# Design review: a minibinder against 1,4-dihydroxy-2-naphthoyl-CoA hydrolase

The target was a bacterial 1,4-dihydroxy-2-naphthoyl-CoA hydrolase.

Target sequence: MNDYTRTIRLSDTDAAGVVYFASLLSICHEAYEASLEASGIDLKSFFRDSEVVIPIVHAEIDFFRPLYSGDRIIITLTTLQLKDTEFEITYQVGLVAPQSSLIAKAKTRHVAINPQTRQRTPLSESLMQWLKSTENSE

Starting binder sequence: NEFDDVEIEITARREDGRYFVDVDVYLPEDFGPDRNDVFFYALDLAQARVPPGAPVSFTMRFHR

All structures and effects on binding were computed, not measured, and reflect how a structure prediction model judged the interface.

## Candidate 1: P52I/P55Y

Two binder loop prolines were replaced: P52, which rested against target D14, V18 and Y20, and P55, which grazed target F63 and F64. Predicted affinity fell, and the starting sequence remained the working design. I52 kept only Y20, while Y55 lay along target E60 to D62 and hydrogen-bonded to E60. The backbone bond of binder V56 moved from target F63 to I61, suggesting that the strand pairing had been disturbed.

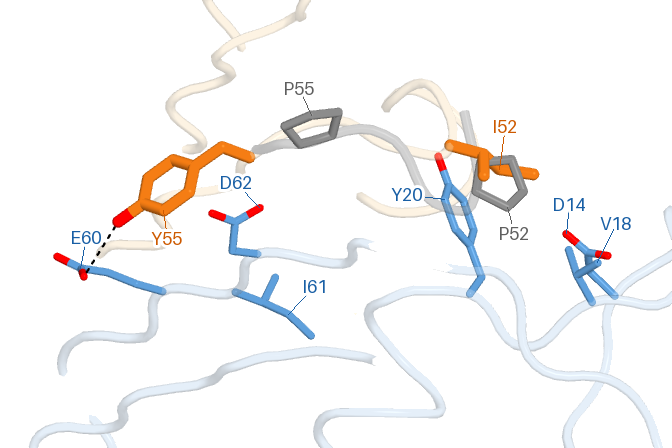
P52I/P55Y with the old binder overlaid on the new pose, showing old side chains in gray, new ones in orange and target D14, V18, Y20 and E60 to D62 in blue. These views use one predicted model apiece and draw its polar contacts as dashes; the text counts only contacts that most of the models share.

## Candidate 2: S57I/F58I

On the binder's third strand, S57 hydrogen-bonded to target D62, and F58 sat among target F21, L25 and I61. The pair of isoleucines ranked worse. I57 touched D62 without a hydrogen bond, and I58 kept its backbone bond to I61 but leaned toward F21 and F63. Placing a hydrocarbon beside the aspartate may have been costly, as may losing the ring.

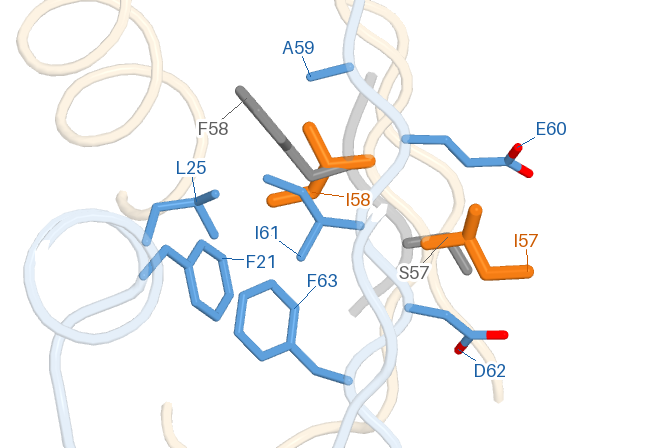
S57I/F58I beside target F21, L25 and A59 to F63.

## Candidate 3: L43W/M60L

L43 on the binder helix contacted target A22 and L25, while M60 paired through its backbone with target A59. This candidate was a far poorer predicted binder. L60 preserved the pairing, and W43 also reached target I61, but binder Q47, P52 and F58 lost target A22, Y20 and L25, respectively. The large indole probably crowded its neighbors.

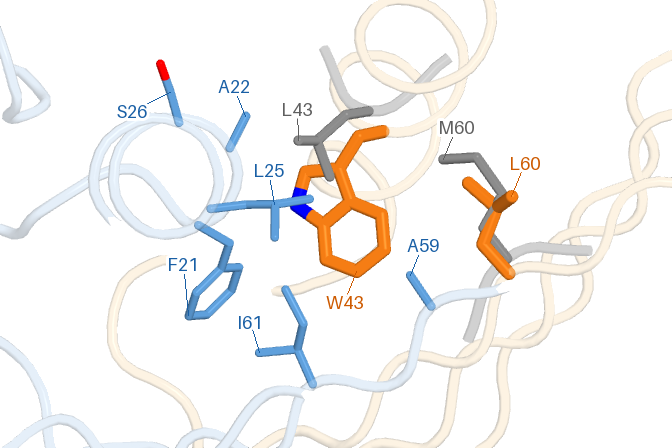
L43W/M60L with target A22, L25, A59 and I61.

## Candidate 4: R18M/E29D/F58D

Binder R18 formed a salt bridge with target D62 and touched F64, E29 made a backbone hydrogen bond to target R118, and F58 occupied the target's F21/L25/I61 patch. The modelled interaction got weaker. D29 retained its bond, M18 kept only F64, and D58 lost L25. Setting a carboxylate against hydrophobic side chains was a likely penalty, although it was not tested alone.

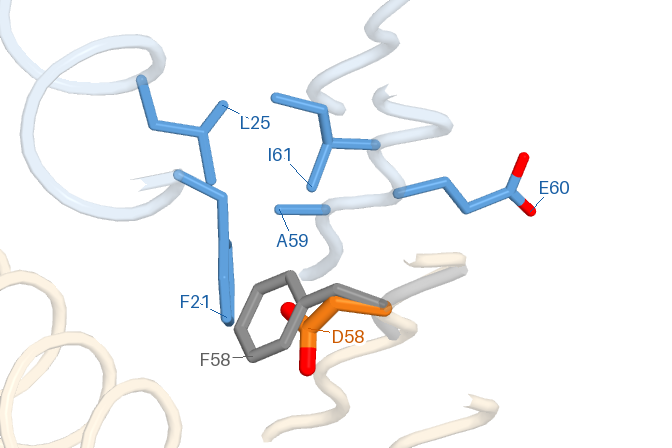
F58D among target F21, L25 and I61.

## Candidate 5: F40Y/L43H/A54M

Binder F40 lay against target S26 and H29, L43 met target A22 and L25, and A54 brushed target F63. By the model, the candidate was much less likely to bind. Y40 lost H29, H43 exchanged L25 for F21, and M54 found no lasting partner. Binder N36 also lost its hydrogen bond to target I56. More polar rings may have suited this largely hydrophobic helix face poorly.

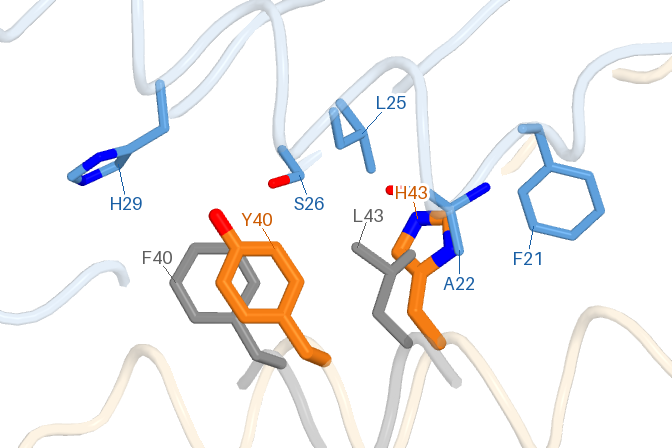
F40Y/L43H facing target F21, A22, L25, S26 and H29.

## Candidate 6: F31W/F39K/G53N

Binder F39 nestled between target L25, I56 and A59. In the binder loops, F31 only skimmed target R118, and G53 skimmed V18, V19 and P66. The combination ranked worse. N53 gained contact with V18 and P66 and a hydrogen bond to target Y68, but W31 had no stable contact and K39 lost A59. Binder R35 and N36 also let go of target P55 and I56. A charge in the hydrophobic site of F39 plausibly outweighed the loop's gains.

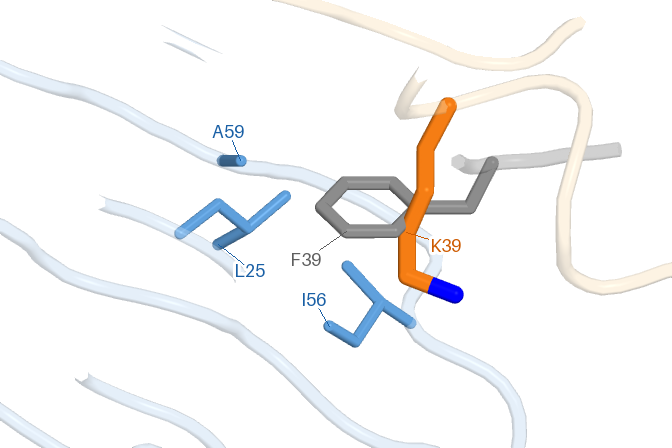
F39K with target L25, I56 and A59.

## Candidate 7: N36D/D44W

On the binder helix, N36 hydrogen-bonded to the backbone of target I56, whereas D44 had no consistent partner. Predicted affinity rose, and this became the working design. D36 kept the bond, and W44 covered target Y20, A22 and S23. Binder Q47 and R18 added hydrogen bonds to the backbones of target F21 and F63, respectively. The new aromatic surface offered the most visible explanation, though D36 may also have contributed.

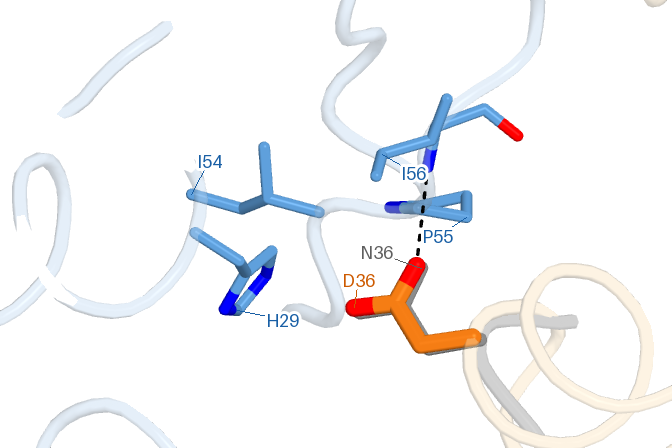
N36D near target H29, I54, P55 and I56.

## Candidate 8: F39L/V50L

Leucine replaced both binder F39, which bridged target L25, I56 and A59, and V50, which touched target F21. The result was a poorer predicted binder than the working design. L50 still met F21, but L39 fell short of A59, and binder F40 shifted from target H29 to L25. Position 39 seemed to need the reach of a ring as well as hydrophobicity.

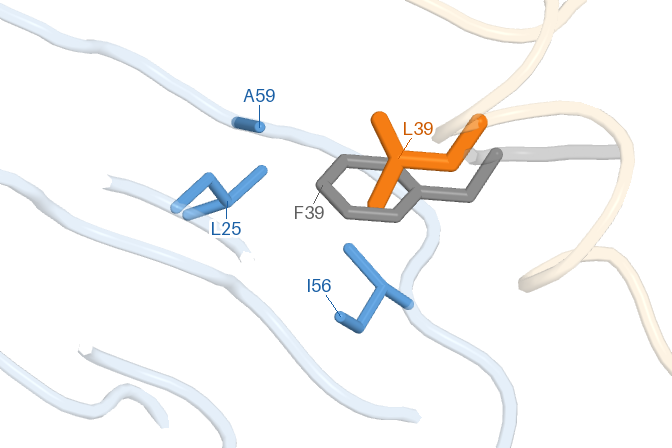
F39L against target L25, I56 and A59.

## Candidate 9: F58V/T59V

Binder F58 contacted target F21, L25 and I61, and its neighbor T59 leaned on target H58. With valine at both positions, the modelled interaction weakened. V58 kept F21 and the backbone bond to I61 but lost side-chain contact with L25 and I61, while V59 turned to target E60. The smaller residue at 58 may have left the patch underfilled in this particular sequence.

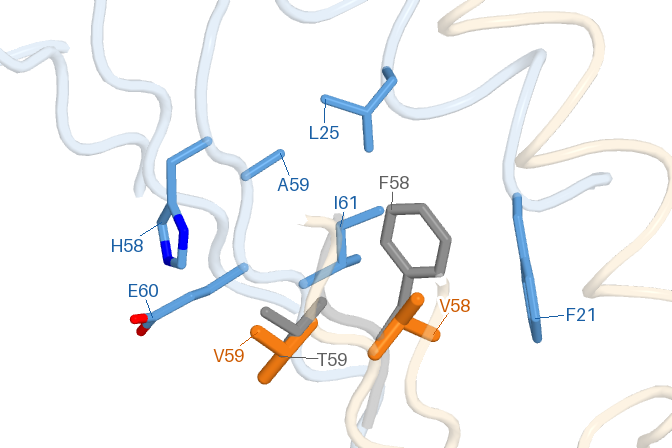
F58V/T59V alongside target F21, L25 and H58 to I61.

## Candidate 10: W44D/M60Q

Binder W44, lying over target Y20, A22 and S23, went back to aspartate, and M60, backbone-paired with target A59, became glutamine. Predicted affinity dropped. D44 made only glancing contact with A22, while Q60 maintained the pairing. This fitted a useful role for the tryptophan, although added polarity at 60 could have shared the blame.

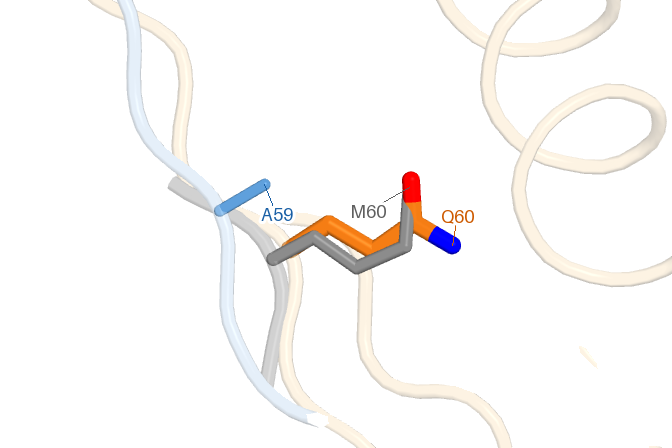
M60Q opposite target A59.

## Candidate 11: T59V/F62M

Binder T59 touched target H58, and F62 met target V57 through both packing and a backbone hydrogen bond. This candidate ranked better and was carried forward as the working design. V59 moved to target E60, M62 kept both interactions with V57, and binder D36 settled against target I56. Flexible methionine may have fitted the strand's end more easily, and valine favors strand geometry, but the contacts gave no clear cause.

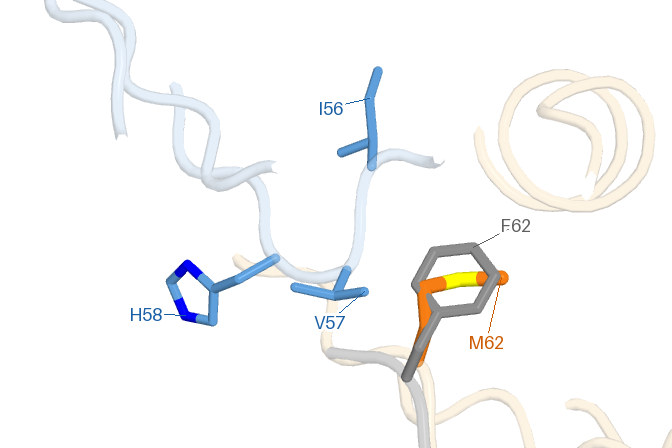
F62M next to target I56, V57 and H58.

## Candidate 12: R18M/L43A

Binder R18 held a salt bridge to target D62, bonded to the F63 backbone and touched F64. Binder L43 contacted target F21, A22 and L25. Predicted affinity was essentially unchanged, so the working design stayed as it was. M18 had no persistent contact, and A43 scarcely reached the target. Binder F40 and F58 both picked up L25, perhaps compensating, and neither original side chain appeared indispensable.

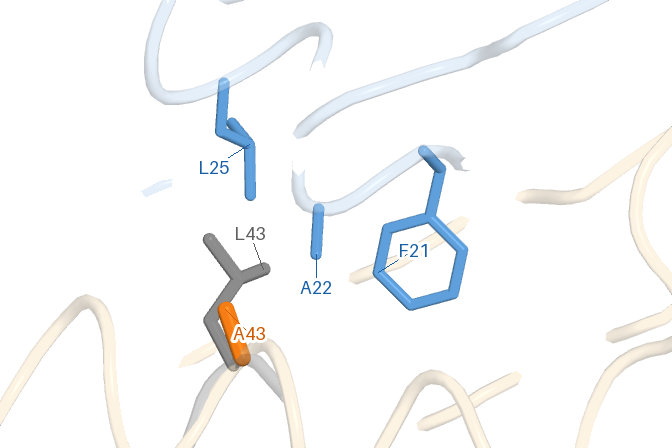
L43A facing target F21, A22 and L25.

## Candidate 13: R35Y/L43A/F58V

In the working design, R35 had no stable target contact, L43 met target F21, A22 and L25, and F58 met F21 and I61. The model judged this candidate more likely to bind, making it the new working design. Y35 spread across target V53, P55 and I113, V58 retained F21 and I61, and binder F40 took up L25 as A43 receded. The hydrophobic patch reached by tyrosine was a plausible source of the gain, though no substitution was isolated.

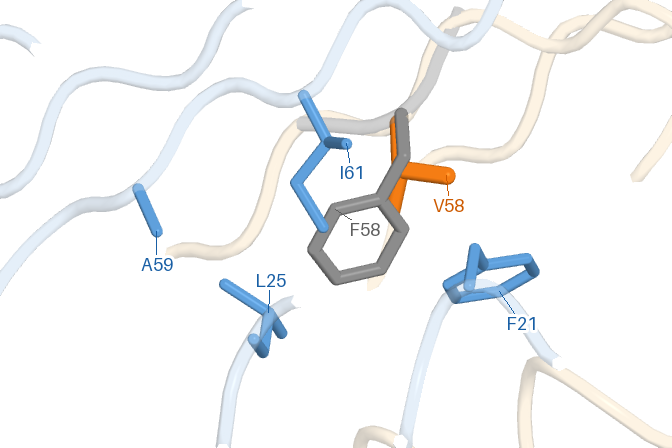
F58V with target F21, L25, A59 and I61.

## Candidate 14: D36N/V58F

Two binder positions reverted: D36, which touched target I56 and bonded to its backbone, and V58, which contacted target F21 and I61. The reversion ranked worse. N36 kept the same interactions, F58 regained target L25, and binder W44 and V56 recovered target S23 and F63. The contacts did not explain the decline.

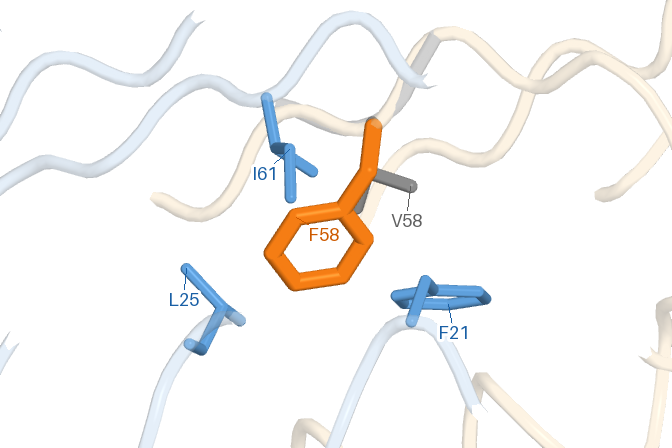
V58F among target F21, L25 and I61.

## Candidate 15: D36I/F39M

Binder D36 was hydrogen-bonded to target I56, and one helical turn away F39 sat between target L25, I56 and A59. Replacing both weakened the modelled interaction. I36 lost the bond and merely brushed target P55, M39 kept only I56, and binder Y35 lost target V53. Removing the polar anchor and the ring together probably loosened this end of the helix.

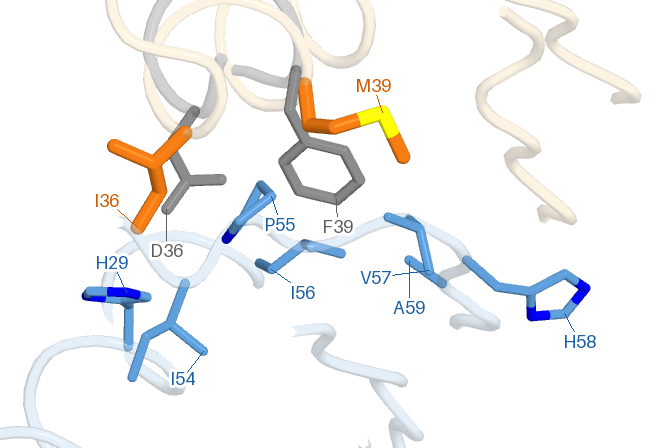
D36I/F39M near target H29 and I54 to A59.

## Candidate 16: A43I/V56A

Binder A43 lay at the fringe of target F21, A22 and L25, while V56 touched F21 and paired with the target F63 backbone. The substitutions produced a poorer predicted binder. I43 made fuller contact with those helix residues, but A56 kept only its backbone bond. Binder P52 slid from target D14, V18 and Y20 to A16, hinting that valine had helped seat the adjacent loop or that isoleucine displaced it.

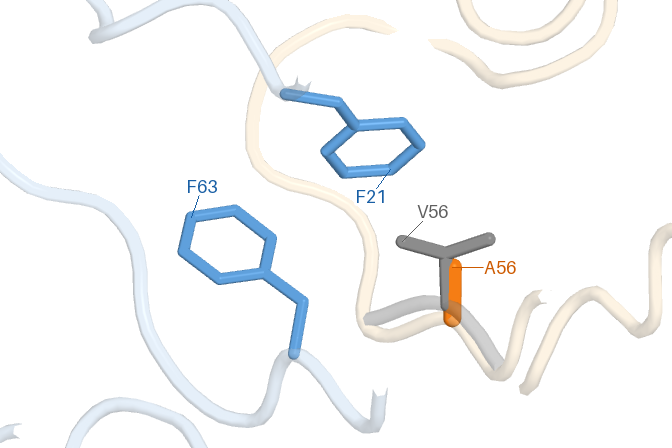
V56A beside target F21 and F63.

## Candidate 17: V56N/M62I

Toward opposite ends of the binder strand, V56 rested on target F21 and M62 on target V57. Binding became less likely, by the model. Both backbone pairings survived and I62 still touched V57, but N56 lost F21 and binder D36 disengaged from target I56. Asparagine was probably a poor partner for the aromatic ring, and branching at 62 may have disturbed the nearby helix.

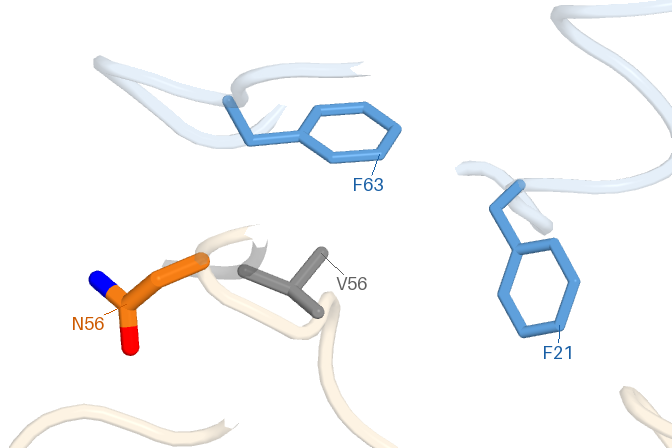
V56N with target F21 and F63.

## Candidate 18: D36P/V56A/V58I

Binder D36 engaged target I56, V56 touched target F21, and V58 met F21 and I61. Predicted affinity fell. I58 added target F63, but A56 lost F21, P36 had no lasting contact, and binder Y35 came away from target V53 and I113. Proline lacks a hydrogen-bonding side chain and may also have distorted the helix beside the tyrosine.

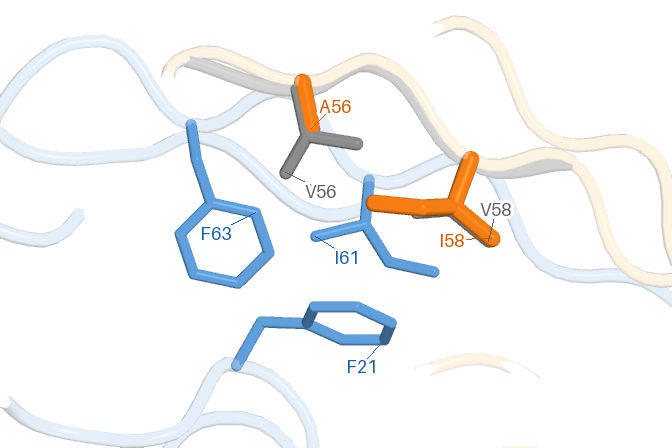
V56A/V58I against target F21, I61 and F63.

## The final design

Candidate 13 was the best overall. It carried R35Y/N36D/L43A/D44W/F58V/T59V/F62M, ranked far better than the starting design and had a confidently predicted interface.

Final binder sequence: NEFDDVEIEITARREDGRYFVDVDVYLPEDFGPDYDDVFFYAAWLAQARVPPGAPVSVVMRMHR

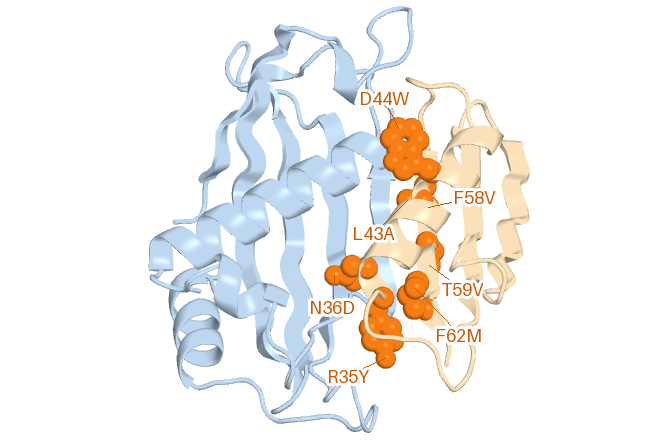
The whole final complex, with the target in pale blue, the binder in pale orange and side chains that differ from the start as orange spheres.

## What this target wants from a binder

Substitutions were always made in groups, so preferences at single positions remain inferences. The predictions favored a binder strand paired along the target's strand, with binder positions 56, 58, 60 and 62 bonded through the backbone to target F63, I61, A59 and V57. The preferred side chains were valine at 56 against target F21, valine at 59, and methionine at 60 and 62. Binder S57 offered a hydrogen bond to target D62, and P52 seated the preceding loop. Position 58 suited a hydrophobic residue whose best size seemed to depend on context, since valine appeared in both a poorer and a better candidate.

On the binder helix, the predictions favored aromatic rings over hydrophobic target patches: Y35 on V53, P55 and I113, F39 on L25, I56 and A59, F40 on L25 and H29, and W44 on Y20 and A22. Polar binder residues bonded to the target backbone complemented them, with D36 at I56 and Q47 at F21 and A22. Alanine sufficed at 43, and the R18 salt bridge appeared dispensable.

The predictions disfavored candidates with charge at binder 39 or 58, a nonaromatic residue at 39, a ring at 43, isoleucine or proline at 36, a smaller or polar residue at 56, or replacement of the loop prolines. Extra contacts alone did not reliably raise predicted affinity, especially when they came at the expense of existing anchors.